# Design review: a minibinder against a Cro/CI family transcriptional regulator

The target was a Cro/CI family transcriptional regulator.

Target sequence: MQRIPLKDFVTKVGQLKAATALRMSQGGISKALKAGREVYVTEFDDGSFEAEEVKPFPAQPQRLAG

Starting binder sequence: SMKRRILFEGLYEFFKHGEETGPLDENLLQKMLATLRLALKLGVSIDEMIEVTREVDAALGITDKDEINAAIQLVKEAVEYVKAQ

Predicted complex (target, then binder):
């Protein structure tokens, strides 16, 4: 099981495939890369892909405005 | 022109929604692909499609070079995908 950074995945498969394989909008992928978010892509035995984000501990699911 | 406006509106809708949400909207993707197919039938060149993509990014307030290039790359890949169908 190989786990590679999102940036490397997008470079390898292209923008369209990355969006469809991960079911993420191209805008979402671009924002994640721009923000330097630690996202990794895993390819499973059935050829499907999933992305996981590493967050600091302790972390909030999202930053609240306010 | 009408063909440029059709292309702009289709790309704008797709990229605007992608800026607002993280998940891919499969219906909007198919609609964008259909827009590119129509633009090709109407004689829009790839250079013009790239130019329209830059205009869409500008209208969305996207100024980062890497984000602009990613949008352009997606359109180029989508055009090749549509041509292969």
């Amino acid at each position: 099981m190989q786990r590679i950074p999102l940036k490397d995945f997008v470079t390898k498969v292209g923008q369209l495939k990355a969006a469809t394989a991960l079911r993420m909008s191209q805008g979402g992928i671009s924002k994640a890369l721009k923000a330097g978010r630690e996202v990794y892509v895993t390819e499973f035995d059935d050829g499907s892909f999933e992305a996981e984000e590493v967050k600091p501990f302790p972390a909030q699911p999202q930053r609240l405005a306010g | 022109s009408m063909k440029r406006r059709i292309l702009f509106e289709g790309l704008y809708e797709f990229f605007k929604h992608g800026e607002e949400t993280g998940p891919l909207d499969e219906n909007l993707l198919q609609k964008m692909l259909a827009t590119l197919r129509l633009a090709l039938k109407l004689g829009v060149s790839i250079d013009e499609m790239i130019e329209v993509t830059r205009e869409v990014d500008a209208a969305l307030g996207i100024t980062d070079k890497d984000e602009i290039n990613a949008a352009i790359q997606l359109v180029k890949e989508a055009v090749e995908y549509v041509k292969a169908q």

All structures and effects on binding described here were predicted by computation, not measured in a laboratory.

## Q73->S/L74->Y

Candidate Q73->S/L74->Y was a large predicted regression from the starting design, which remained the incumbent. On binder helix 4, S73 only grazed target Q15, as glutamine had. Y74 kept leucine's packing against target Q15 and Q26 and also reached L16. Binder E67 gained a salt bridge to target K31, but binder E19, L24 and Y81 lost contacts with target K31, T20 and L16, respectively.

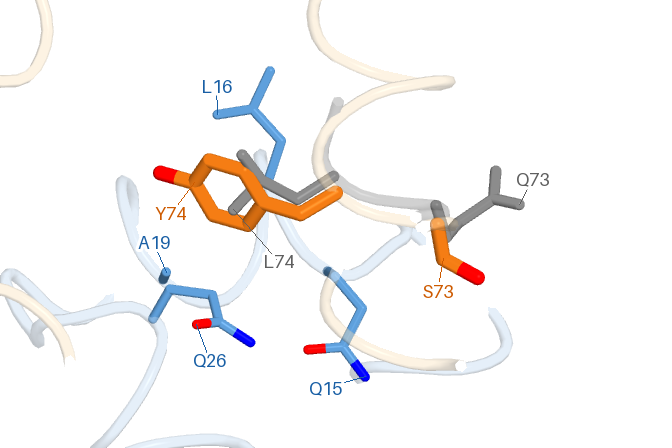
Q73->S/L74->Y near target Q15, L16, A19 and Q26, with old side chains gray, new ones orange and target residues blue. These views use one predicted model apiece and draw its polar contacts as dashes; some don't hold up in repeat predictions, and the text doesn't count them.

## G22->I/L24->E

The short version for G22->I/L24->E: much worse predicted binding. In the binder's loop, L24 had rested against target T20, R23, M24 and S25, whereas E24 made no lasting contact. The backbone pairing at binder position 22 shifted from target S25 to R23. Losing the nonpolar leucine or the flexible glycine could each have unseated the loop.

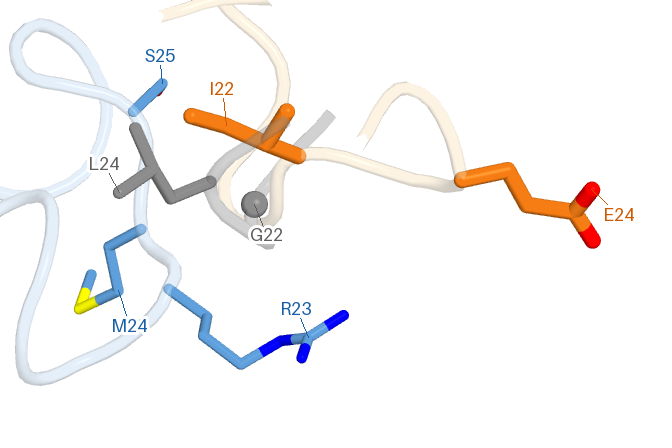
G22->I/L24->E near target R23, M24 and S25, with the old binder laid onto the new pose.

## G18->N/D64->E

For the binder carrying G18->N/D64->E, predicted association was strongly disfavored relative to the incumbent. The backbone of binder G18 had hydrogen-bonded to target S25, and binder D64 had formed a salt bridge with target K34. The candidate could not be placed reliably, so crowding by the added asparagine was only a possible explanation.

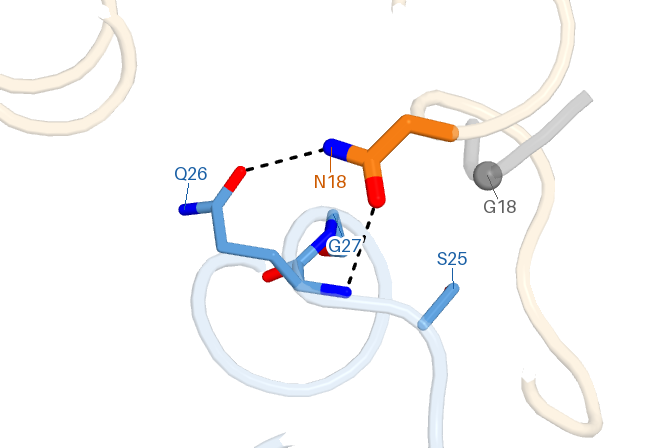
G18->N near target S25, Q26 and G27.

## E19->K/L29->R

The binder bearing E19->K/L29->R was predicted to engage the target far less tightly than the incumbent. Binder E19 had bonded through its backbone to target K31, while binder L29 had brushed target L16 and T20. No dependable complex emerged. A lysine beside target K31 may have been repelled, though neither change was isolated.

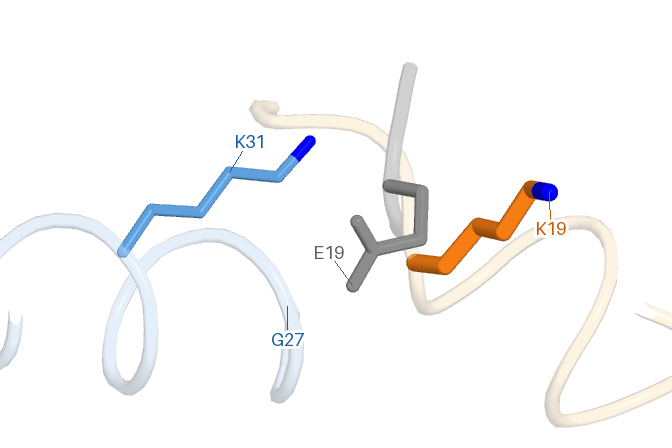
E19->K near target G27 and K31.

## L74->Y

For predicted binding, L74->Y was essentially inconsequential, and it was not kept. The tyrosine again added target L16 to its contacts with Q15 and Q26. Binder E67 again bridged to target K31, while binder E19 and L24 lost the same contacts as with Q73->S/L74->Y. Since the ring alone was tolerated, that earlier regression probably came from Q73->S or from the combination.

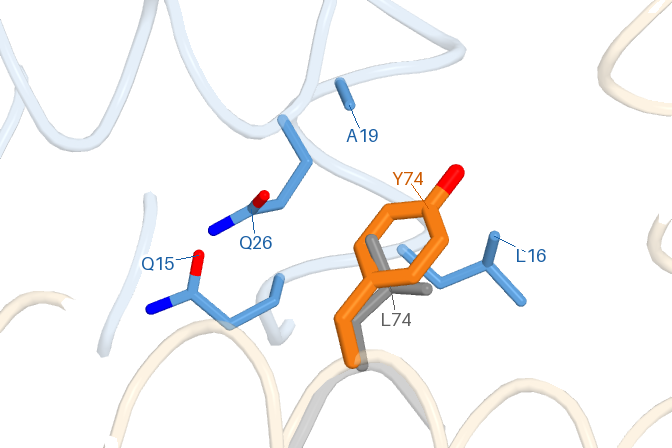
L74->Y near target Q15, L16, A19 and Q26.

## A70->Q/A71->S

Candidate A70->Q/A71->S was a predicted regression from the incumbent. Both helix 4 alanines had touched the target only lightly. Q70 packed against target Q15 and S30 and hydrogen-bonded to the latter, while S71 made no steady contact. Binder Y81 lost target L16, suggesting that the new bond came at a cost farther along the helix.

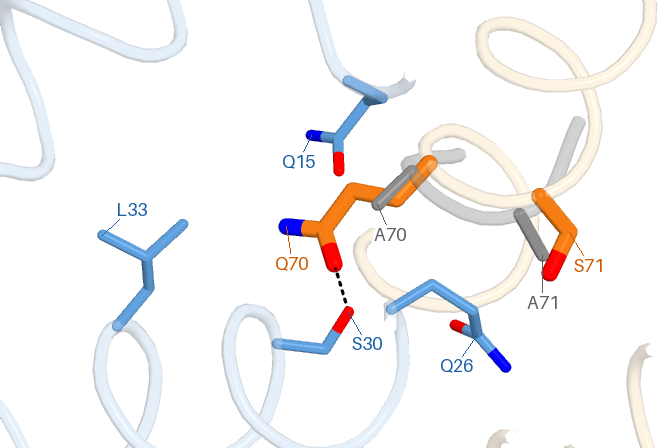
A70->Q/A71->S near target Q15, Q26, S30 and L33.

## F15->Y/Q73->T

In short, F15->Y/Q73->T gave worse predicted binding. Two glancing contacts became closer packing, binder Y15 with target Q26 and binder T73 with target Q15. Target K31 gained a salt bridge with binder E67 and lost its bond to the backbone of binder E19. These contacts did not clearly explain the decline.

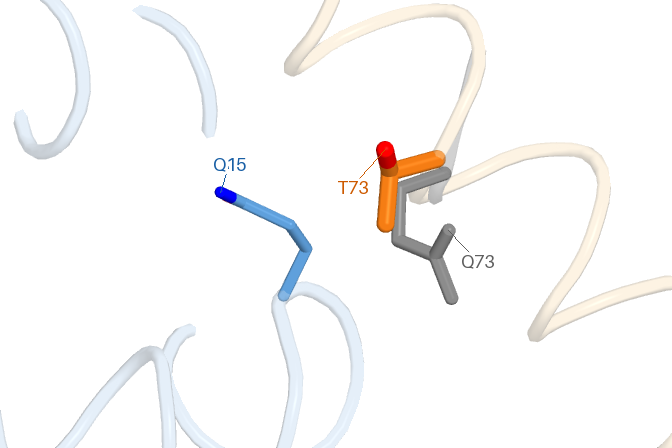
Q73->T near target Q15.

## D57->Q

For the binder carrying D57->Q, predicted association was favored over the starting design, making it the new incumbent. Neither residue at this helix 3 position held a target contact. Elsewhere, binder A70 settled against target Q26, and binder E19 lost its backbone bond to target K31. Removing the negative charge presumably helped indirectly.

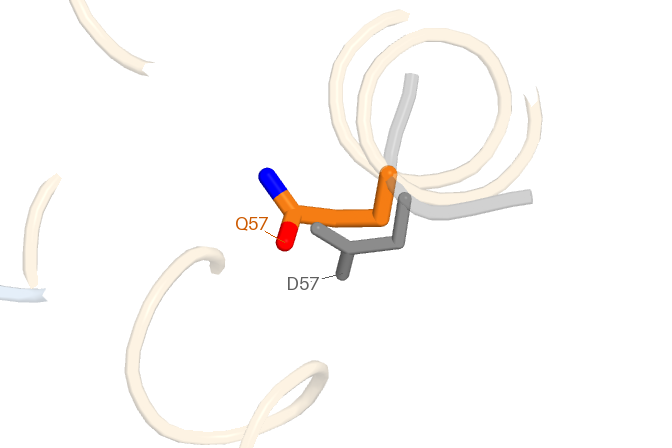
D57->Q, with no target residue close enough to be drawn.

## E19->R/E77->L

The binder bearing E19->R/E77->L was predicted to engage the target far less tightly than the incumbent, and its placement was uncertain. Binder E19 had formed a salt bridge with target K31. Binder E77 had lain against target G14 and Q15, hydrogen-bonding to the backbone of Q15 and L16. Arginine reversed the first charge and leucine's side chain could accept no hydrogen bonds, so either could have been responsible.

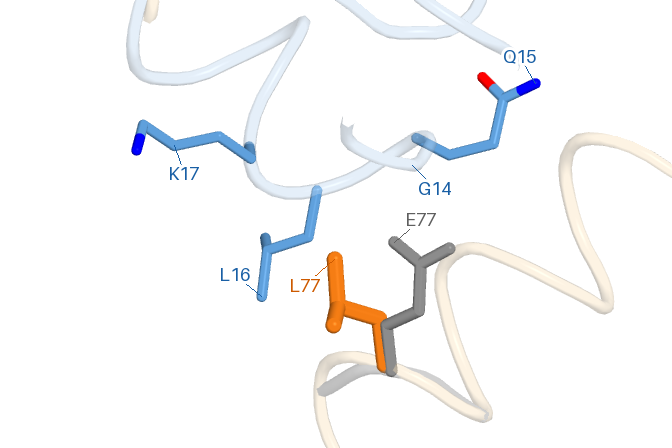
E77->L near target G14, Q15, L16 and K17, with the candidate laid onto the incumbent's pose.

## A70->G

For predicted binding, A70->G was harmful. The alanine had packed against target Q26, whereas glycine only skimmed target Q15, Q26 and S30. A new contact between binder L74 and target L16 did not compensate. The lost methyl group probably filled a small space, and glycine may also have loosened helix 4.

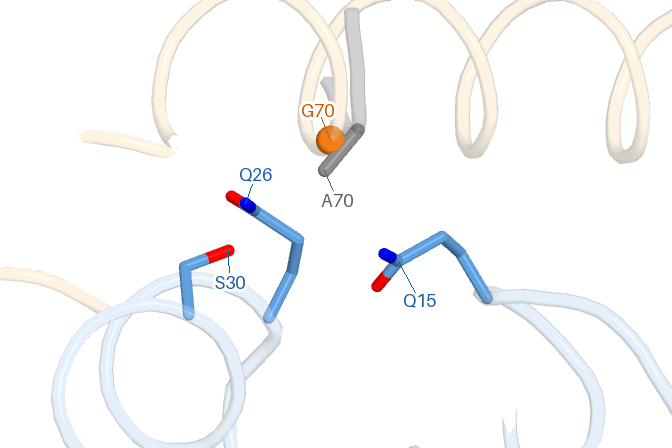
A70->G near target Q15, Q26 and S30.

## L24->N/L74->Q

Candidate L24->N/L74->Q was a steep predicted regression from the incumbent. Binder L24 had covered target T20, R23 and M24, and binder L74 had leaned on target Q26. With polar amides at both positions, no trustworthy arrangement was found. Lost nonpolar packing was a plausible cause, although the two effects could not be separated.

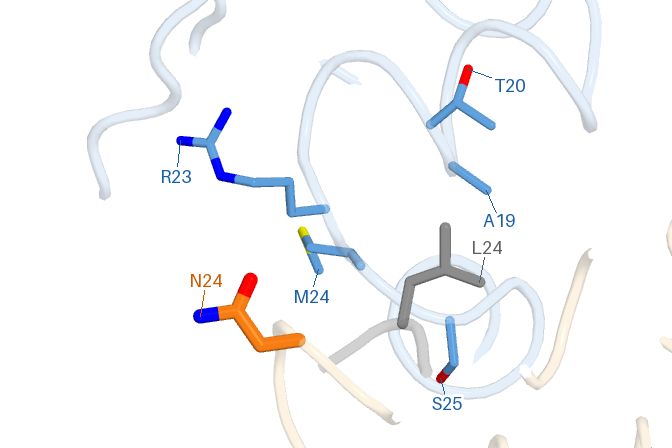
L24->N near target A19, T20, R23, M24 and S25, with the candidate laid onto the incumbent's pose.

## Q73->Y/E77->F

The short version for Q73->Y/E77->F: far worse predicted binding, with no reliable complex. Binder Q73 had only brushed target Q15, but binder E77 had bonded to the backbone of target Q15 and L16. A phenyl ring could not replace those bonds, and two aromatic groups one helical turn apart may also have crowded the site.

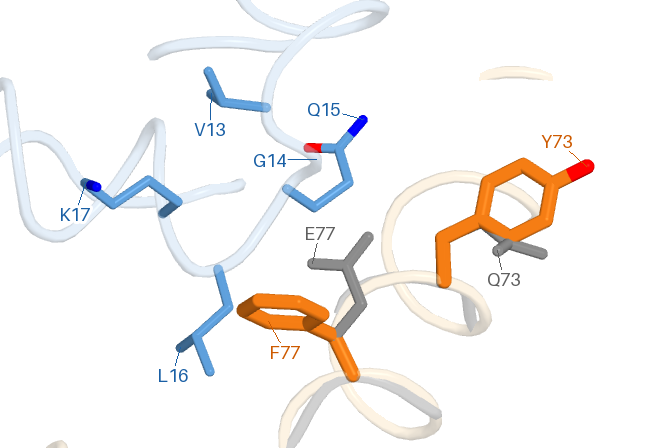
Q73->Y/E77->F near target V13 through K17, with the candidate laid onto the incumbent's pose.

## G10->T/I50->V

With G10->T/I50->V, predicted association was favored over the incumbent, and both changes were carried forward alongside D57->Q. Neither position, on binder helices 1 and 3, held a target contact before or after. However, the backbone of binder E67 gained a hydrogen bond to target Q26, and binder L74 reached target L16. Repacking within the binder may have adjusted helix 4.

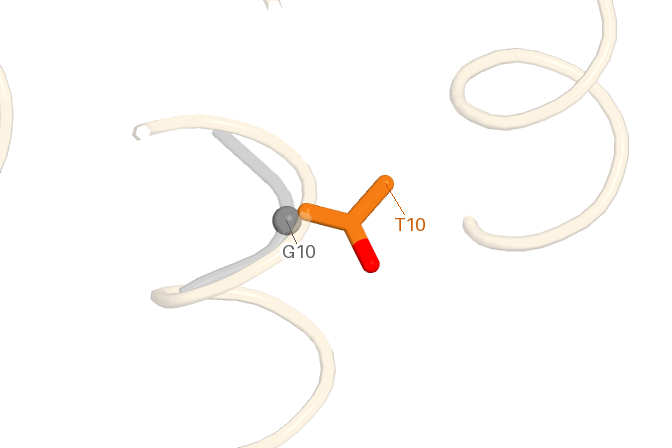
G10->T, with no target residue close enough to be drawn.

## K3->P/E67->T

The binder bearing K3->P/E67->T was predicted to engage the target more tightly than the incumbent, and replaced it. Position 3, at the start of binder helix 1, stayed out of contact. T67 preserved the glutamate's backbone bond to target Q26 and its packing against target S30, while binder E19 gained packing against target K31. Such similar contacts did not reveal which change helped.

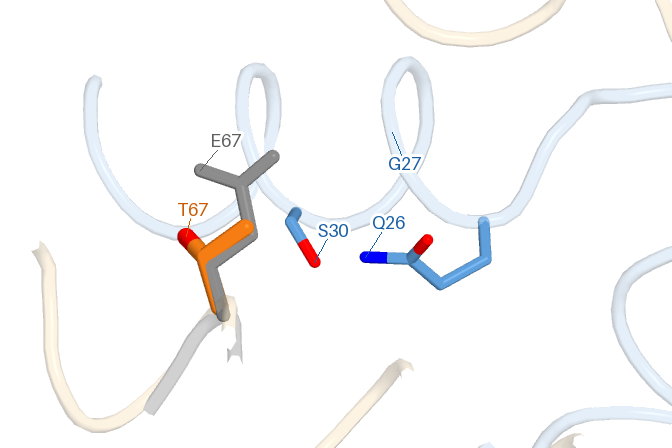
E67->T near target Q26, G27 and S30.

## G22->N/A70->Q

For predicted binding, G22->N/A70->Q was very harmful. N22 retained glycine's backbone bonds to target S25. Q70 still met target Q15 but traded packing against target Q26 for a hydrogen bond to S30, and binder T67 lost its hold on both of those residues. The longer side chain may have displaced this part of helix 4, although A70->Q was never tried alone.

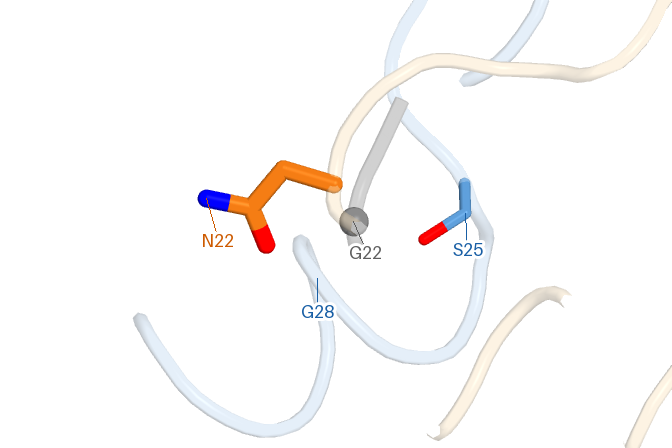
G22->N near target S25 and G28.

## E77->H

Candidate E77->H was a large predicted regression from the incumbent and could not be positioned with confidence. The glutamate had bonded to the backbone of target Q15 and L16, at the start of a helix, where exposed amide groups generally favor a negative charge. Histidine, bulkier and mostly neutral, probably could not cap that helix in the same way.

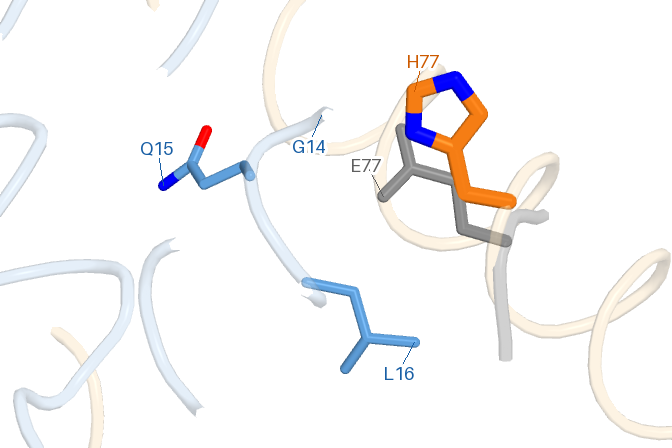
E77->H near target G14, Q15 and L16.

## L24->F/T67->D

In short, L24->F/T67->D gave much worse predicted binding. F24 still touched target T20 and R23 but lost M24, S25 and the backbone pairing with R23, suggesting that the ring fitted poorly. D67 gave up the backbone bond to target Q26 for a hydrogen bond to target S30 and a salt bridge with K34. Binder E19, D64 and A70 also lost packing contacts.

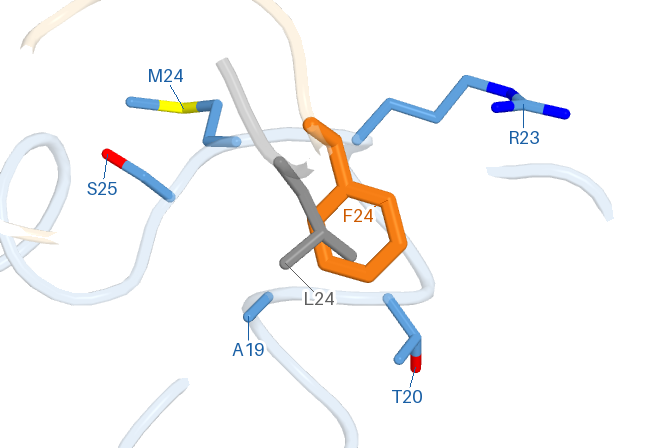
L24->F near target A19, T20, R23, M24 and S25.

## E77->Y

For the binder carrying E77->Y, predicted association was strongly disfavored relative to the incumbent, and no convincing complex formed in the model. Tyrosine's hydroxyl can hydrogen-bond, but it is uncharged and sits on a long, rigid ring. It apparently could not reproduce glutamate's bonds to the backbone of target Q15 and L16.

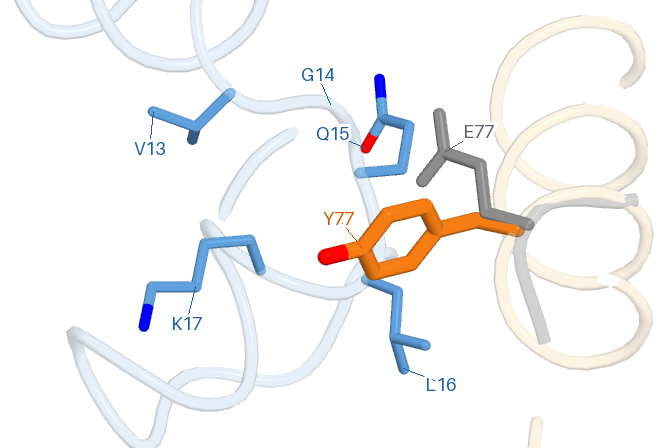
E77->Y near target V13 through K17, with the candidate laid onto the incumbent's pose.

## K3->P/G10->T/I50->V/D57->Q/E67->T

The best design carried these five changes. Its predicted binding was far better than that of the starting design, and its interface was modelled with confidence.

Final binder sequence: SMPRRILFETLYEFFKHGEETGPLDENLLQKMLATLRLALKLGVSIDEMVEVTREVQAALGITDKDTINAAIQLVKEAVEYVKAQ

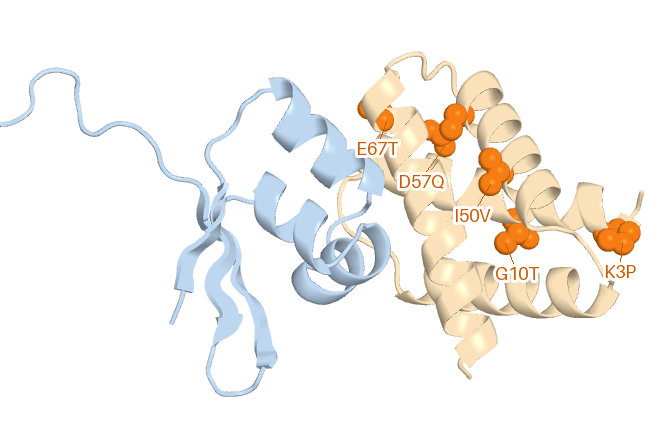
The whole final complex, with the target pale blue, the binder pale orange and the side chains that differ from the start as orange spheres.

## What the predictions favored

The clearest preference was for glutamate at binder position 77, facing the backbone of target Q15 and L16. Histidine and tyrosine were each very damaging alone, and leucine and phenylalanine appeared in pairs that also fell far behind. The predictions also favored leucine at binder position 24, against target T20 and R23 through S25, with the backbones of binder G18 and G22 bonding to target S25. Every candidate that altered these three positions fared much worse, though always with two changes present.

Along helix 4, the favored binder had threonine at 67 beside target Q26 and S30, a small alanine at 70, and leucine at 74 against target Q15 and Q26, where tyrosine alone was tolerated. Binder Y81 covered target L16, and the acidic binder residues E19 and D64 paired with target K31 and K34.

The predictions argued against glycine at binder position 70 and, less directly, against glutamine there, a positive charge at 19 or replacing Q73. Added contacts often accompanied worse predicted binding, and four of the five retained changes made no steady target contact. The favored approach was to preserve the main contact residues and vary the scaffold behind them.